Q: Which surface of the target, an HTH marR-type domain-containing protein, does this 80-residue minibinder cover?

The target: MNDPYGGAHPVAERSDNIGHMTLLAIDQRIGNHLKRAEQELMAAKTAALRPFDLNVPQYTLLLVVAQEPGLSGAELARRCLVTPQTMSSVLRTLESRELVKREPHPVHSHVHEVRLTRKARELLNDADRAACEVELRLGAAFSEEESRLLLDLLGRCTATLTEITAEQRTRMRG

The starting binder: SEEERRDYLKFLIEYFFEAADELEEARRRGADPDEIDEILDELEEAYDEITELIEDDPDLQDEFKEDYREVTRRYRRLAA

Structure prediction before any mutation:
């Protein structure tokens, strides 16, 4: 229970004063719809992973390690798009459960390689099946063409937001 | 907890040295300035947080004294 609330939101605004309170109504914002969908996806995956005593970050880490054994903690933090603090916490928990092991890098002093245990590989097979069922059920709500369009539109969202962030970074430096 | 802070400090020190090695490699191969800046940001953030953890806890300061000296020396050489 690290999040005492799912997210703070402003007091609901009245429609009769919308233009002076904000330029864009909350239910018209693409970002709010993305946030709500992501929250429901995480809730569904969390529920699916509960029988395996895994949360989504732990599951994601196990998947990445299974696909690319021998990555360091820093490489894993970047690959999983999490802070070093989050990665340290996840690795500590998984190591204590004997799901990962850390071995000294053969060449680079101070670096440890992360690998799955056999116990982890067995657990991950079942956990991945449960998590994939969420994705399959979500996908079944759409036709093939709707899915293709949705993925394309989400990609456009990502590209646009990345460009905005890059512009903001340039102004701060410049 | 105290054990969690200690484990995190150990992870951060490892993270720092990996970023330092990555920076040296990127500079050696003539990487794009944006890539260099990104690694430098990671290095600086790790160094600042290592410093904060050590300054806040005398037991960690004693235990990691030599590691922190090495981290500081490496940081000064690379981030100047």

A: Mainly through its first helix, it covers a helical patch from target Gly73 to Arg92 and the neighbouring loop and strand around target His110 and His112. All structures and outcomes here are computed predictions, with no binding measurements behind them.

Q: With the starting binder as the reference, what comes of tyrosine in place of Glu3 and glutamine in place of Glu14, in its first helix?

A: The mutant underperforms in silico and cannot be placed reliably. Glu3 only grazes target Arg92, whereas Glu14 rests against target His110, Val111 and His112, hydrogen bonding to the last one's backbone and side chain. Losing that carboxylate is the likelier cause.

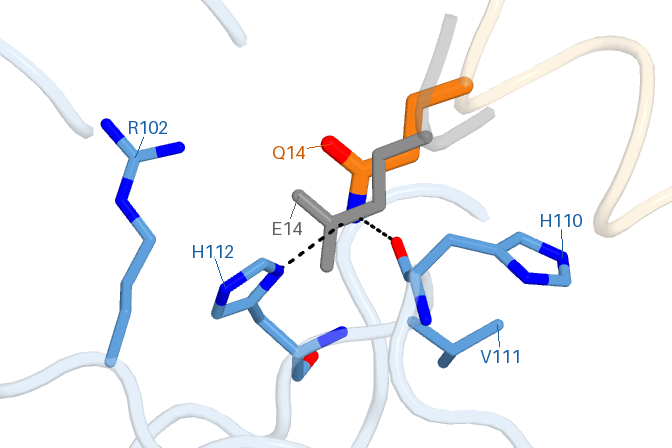
Glutamine (orange) in place of Glu14 (gray), with target Arg102, His110, Val111 and His112 in blue. The close-ups each come from a single predicted structure, whose polar contacts are dashed; the text follows the consensus of the predictions, so the two can differ.

Q: What about phenylalanine in place of Tyr15 and histidine in place of Phe17, on the same helix?

A: Predicted binding is about the same, so the reference stays. Both positions keep a ring and their partners: target Ala74 and Pro84 for position 15, target His110 for 17.

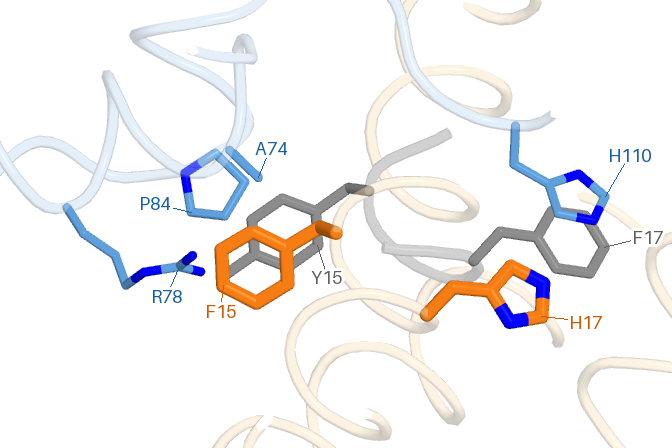
Phenylalanine in place of Tyr15 and histidine in place of Phe17, with target Ala74, Pro84 and His110.

Q: And glutamine in place of Phe17, asparagine in place of both Glu18 and Glu49, and leucine in place of Glu70?

A: This set is predicted to weaken binding. Asn18 keeps the hydrogen bond to target Ser72 but leaves target Val111, and Leu70, in the third helix, cannot hydrogen bond to target His110 as glutamate does. Gln17 still meets that histidine, and position 49 has no lasting contact either way. No single cause is isolated.

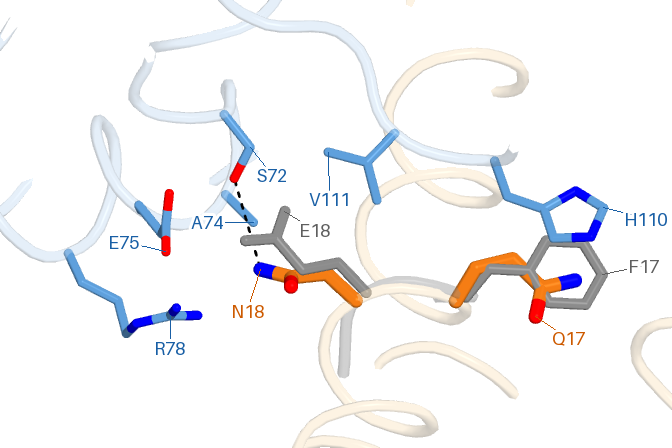
Asparagine in place of Glu18 and glutamine in place of Phe17, with target Ser72, Ala74, His110 and Val111.

Q: What does phenylalanine in place of Tyr15 do alone?

A: It comes out level in silico and is not kept. The ring still lies against target Ala74 and Pro84, suggesting the hydroxyl is dispensable.

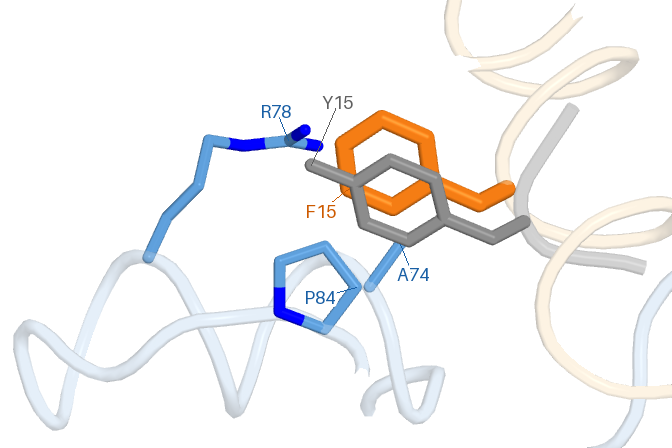
Phenylalanine in place of Tyr15, with target Ala74, Arg78 and Pro84.

Q: How about methionine in place of Glu14, with asparagine in place of Glu42 in the second helix?

A: Weaker binding is predicted, with no dependable pose. Methionine cannot reproduce Glu14's hydrogen bonding to target His112, nor asparagine Glu42's salt bridge to target Arg78. Either loss could matter.

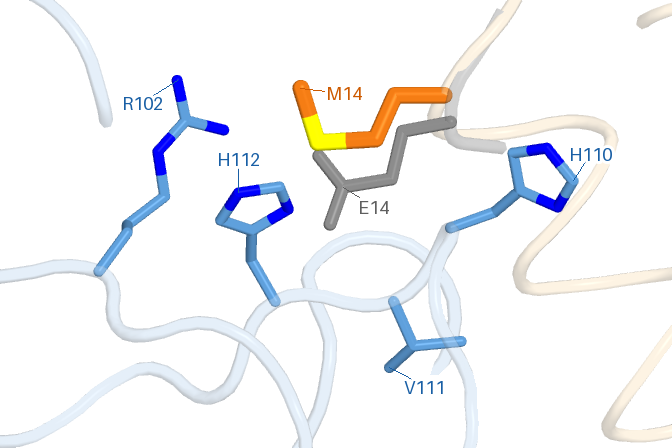
Methionine in place of Glu14, with target Arg102, Val111 and His112.

Q: And lysine in place of Tyr8, with tyrosine in place of Glu49?

A: The pair underperforms in silico, and its placement is uncertain. In the reference, first-helix Tyr8 covers target Pro84 and Gln85, while Glu49 has no steady partner. A flexible, charged lysine may substitute poorly for that ring.

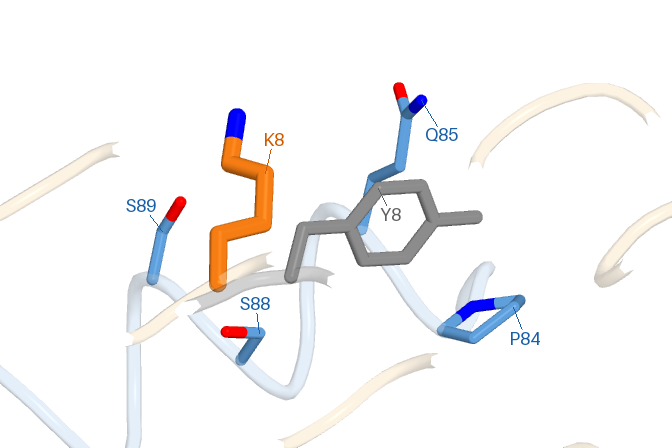
Lysine in place of Tyr8, with target Pro84, Gln85 and Ser88.

Q: What follows from phenylalanine in place of Tyr8, tyrosine in place of Glu14, lysine in place of Glu22 and arginine in place of Glu70?

A: Predicted binding weakens sharply, leaving no trustworthy pose. The mutant removes the acidic partners of target His112, Arg78 and His110, and Lys22 might repel that arginine, but these effects cannot be separated.

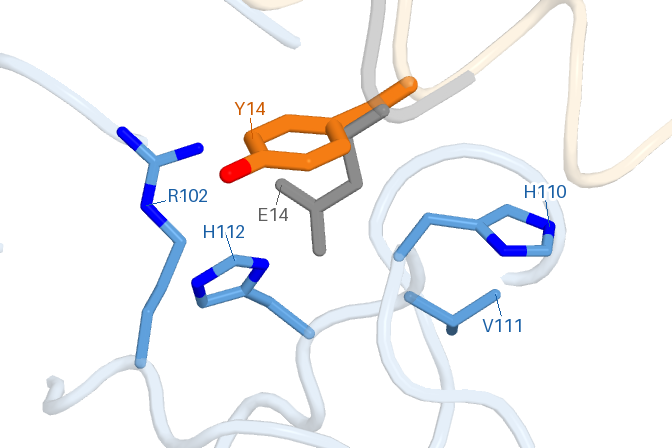
Tyrosine in place of Glu14, with target Arg102, Val111 and His112.

Q: What about asparagine in place of Asp21, in the first helix?

A: The prediction hardly moves, and the reference stands. Asp21 only brushes target His108, whereas Asn21 lies against it and forms a hydrogen bond. Binder Glu18 meanwhile gains contact with target Glu75 and loses its bond to target Ser72, perhaps cancelling the benefit.

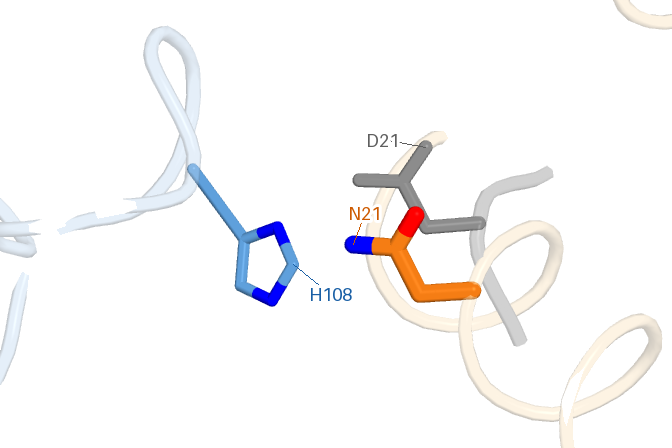
Asparagine in place of Asp21, with target His108.

Q: And next door, methionine in place of Glu22?

A: It outperforms in silico and becomes the reference. A salt bridge to target Arg78 gives way to packing against it, and binder Tyr15 now reaches it too. Arginine has a hydrocarbon stem, which may suit a flexible, nonpolar neighbour.

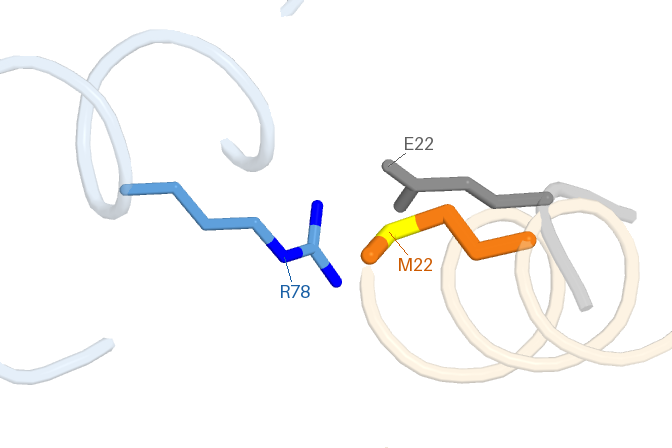
Methionine in place of Glu22, with target Arg78.

Q: From there, what about phenylalanine in place of Glu3, tyrosine in place of Phe17, alanine in place of Glu18 and glutamine in place of Asp34?

A: Together they are predicted to weaken binding. Ala18 gives up a hydrogen bond to target Ser72 and a salt bridge to target Arg78, and second-helix Gln34 loses a bridge to target Arg173. Tyr17 still meets target His110, while Phe3 finds no partner. The blame cannot be assigned to one mutation.

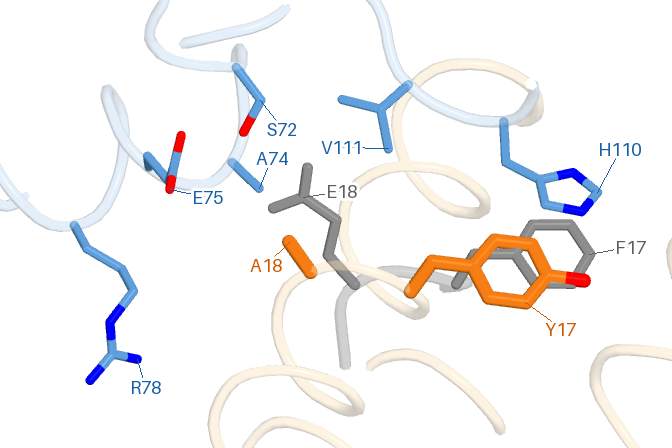
Alanine in place of Glu18 and tyrosine in place of Phe17, with target Ser72, Ala74, Arg78 and His110.

Q: And glutamate in place of both Lys10 and Met22, with histidine in place of both Phe17 and Asp34?

A: This mutant underperforms in silico. His34 trades the bridge to target Arg173 for contact with target Ala166, although binder Asp41 gains bridges to target Arg169 and Arg173. Contacts at positions 10 and 17 are unchanged. Undoing the helpful methionine plausibly contributes.

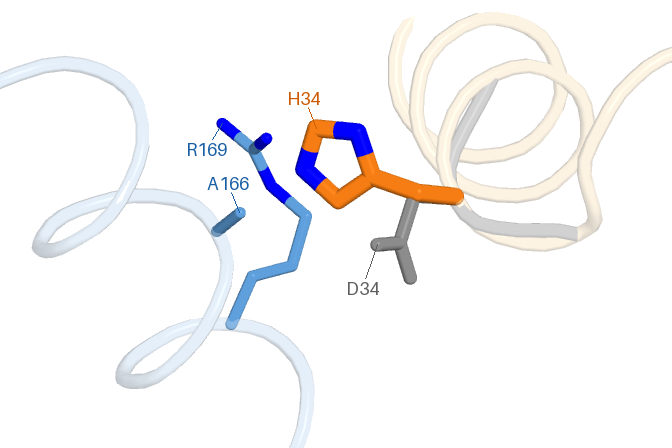
Histidine in place of Asp34, with target Ala166 and Arg169, the old binder overlaid on the new pose.

Q: What of serine in place of both Asp34 and Asp67?

A: It roughly ties in silico and is not carried forward. Third-helix position 67 has no lasting contact either way. Ser34 drops the bridge to target Arg173, which therefore seems to add little.

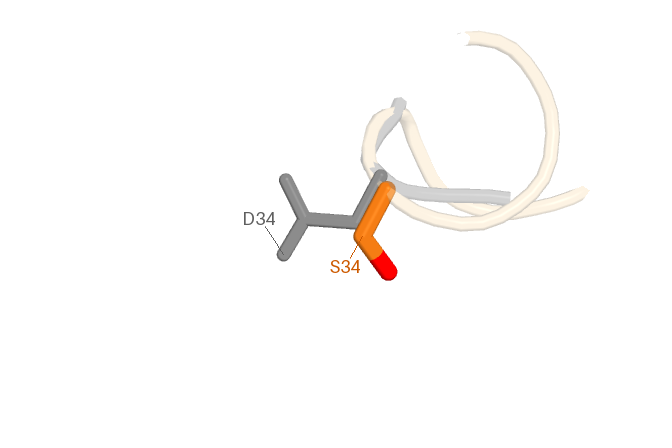
Serine in place of Asp34, the old binder overlaid on the new pose, with no target residue near enough to draw.

Q: How about glycine in place of Glu18 and threonine in place of Ile39?

A: The pair is predicted to strengthen binding, and both enter the reference. Second-helix Thr39 hydrogen bonds to target Arg78, where isoleucine has no steady contact. Gly18 only skims the surface but removes a negative charge near target Glu75. The pose shifts: binder Glu14 bridges to target Arg102, binder Asp21 bonds to target His108, and binder Phe11 exchanges target Gly73 for Leu91. Neither mutation is isolated, and the mutants with Asn18 or Ala18 also lack that charge yet underperform.

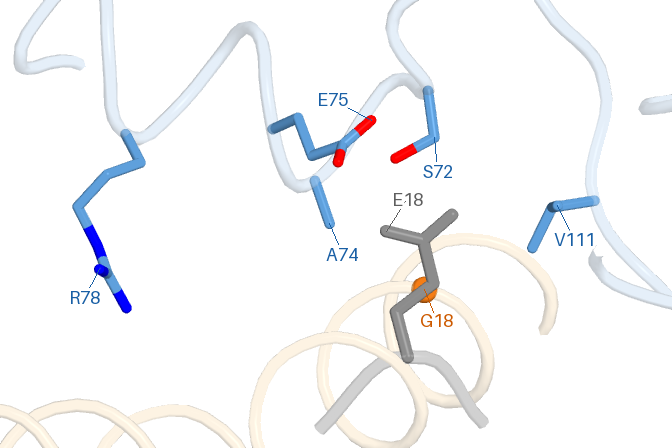
Glycine in place of Glu18, with target Ser72, Ala74, Glu75 and Val111.

Q: What about glutamate in place of both Asp7 and Thr39, arginine in place of Glu14 and leucine in place of Met22?

A: In silico, it underperforms by a wide margin. Arg14 loses the hydrogen bonds to target His112 and sets a positive charge beside target Arg102, a likely penalty. Glu7 loses the salt bridge to target Arg92. Glu39 bridges to target Arg78 while binder Glu42 lets go of it, and Leu22 keeps methionine's partners.

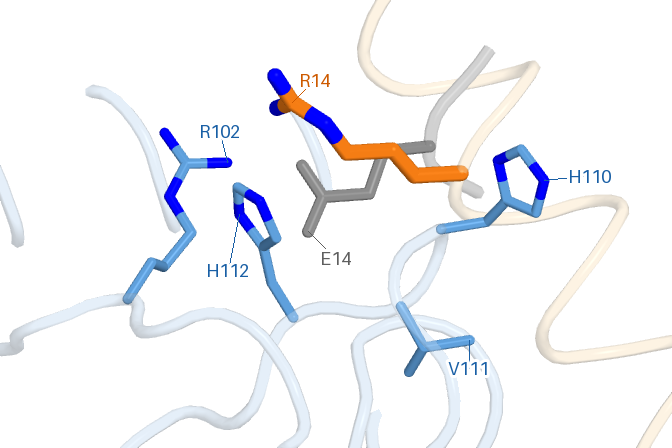
Arginine in place of Glu14, with target Arg102, Val111 and His112.

Q: And isoleucine in place of Leu12, asparagine in place of Glu14, glutamate in place of Tyr15 and leucine in place of Glu42?

A: Much weaker binding is predicted, and the pose is too doubtful to read. The mutant removes acids paired with target Arg102 and Arg78 and swaps the ring over target Ala74 and Pro84 for a charge, all plausibly costly. Leu12 has only a glancing contact with that proline to lose.

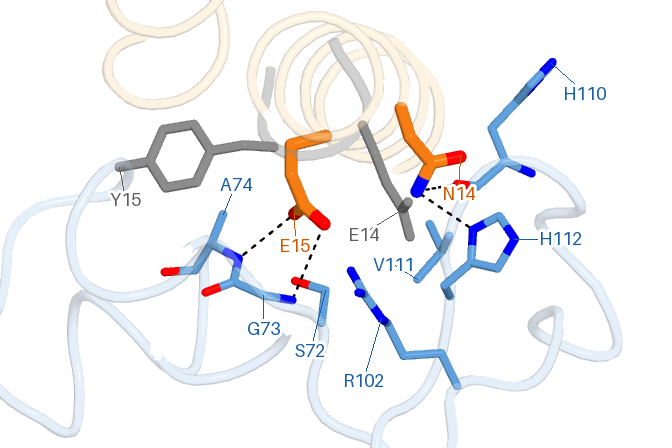
Asparagine in place of Glu14 and glutamate in place of Tyr15, with target Ala74, Arg102 and His112.

Q: What comes of phenylalanine in place of Tyr15, histidine in place of Phe17, and asparagine in place of both Asp21 and Asp34?

A: This mutant outperforms in silico and becomes the reference. Phe15 adds target Gly73 and Ala77 to its contacts, and His17 stays against target His110. Asn21 touches target His108 without the hydrogen bond. Asn34 loses a salt bridge to target Arg169, which binder Asp37 now contacts. The mutations at 15, 17 and 21 are neutral in the starting binder, so the shifted pose may matter, but none earns sole credit.

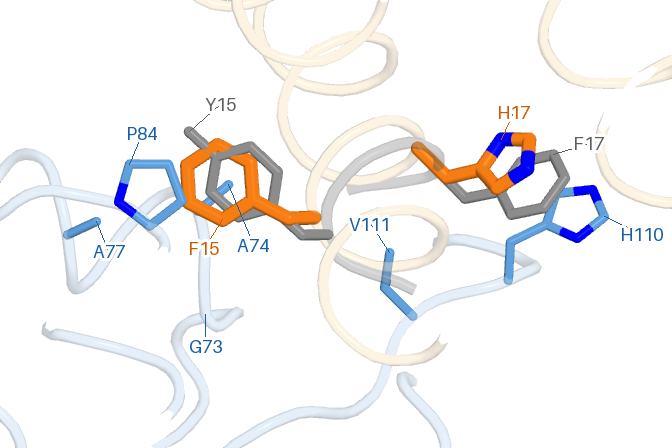
Phenylalanine in place of Tyr15 and histidine in place of Phe17, with target Gly73, Ala74, Ala77, Pro84 and His110.

Q: Which design is best overall?

A: That last mutant, which far outperforms the start in silico and has a confidently modelled interface. It carries Phe15, His17, Gly18, Asn21, Met22, Asn34 and Thr39.

Its sequence: SEEERRDYLKFLIEFFHGAANMLEEARRRGADPNEIDETLDELEEAYDEITELIEDDPDLQDEFKEDYREVTRRYRRLAA

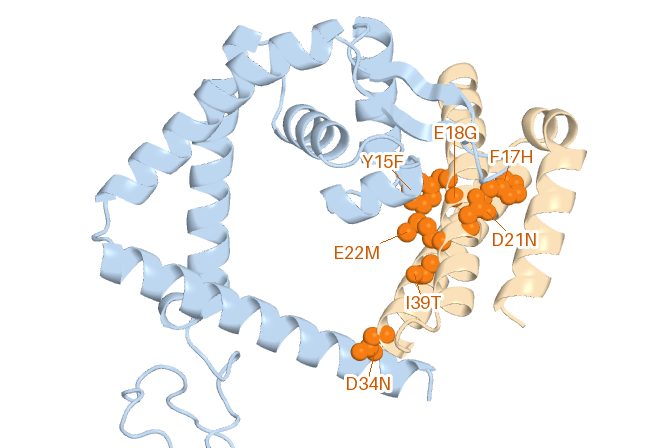
The whole final complex, with the target pale blue, the binder pale orange and side chains that differ from the start as orange spheres.

Q: So what does this target want from a binder?

A: The predictions favor a first helix with aromatic rings at 8, 11 and 15, covering the target from Pro84 to Leu91 and around Ala74. They favor glutamate at 14, hydrogen bonding to target His112: every mutant replacing it underperforms, though always alongside other mutations. Position 17 accepts phenylalanine or histidine against target His110.

Around target Arg78, they favor methionine at 22, the only gain traced to a single mutation, with Thr39 and Glu42 as polar partners. The evidence for Thr39 comes only together with Gly18. In the final model, binder Asp37 and Asp41 supply negative charge near target Arg169 and Arg173, while an acid at 34 appears optional.

The predictions argue against a positive charge beside target Arg102 and, more tentatively, against charged replacements for the rings at 8 and 15 or removal of the acid at 42.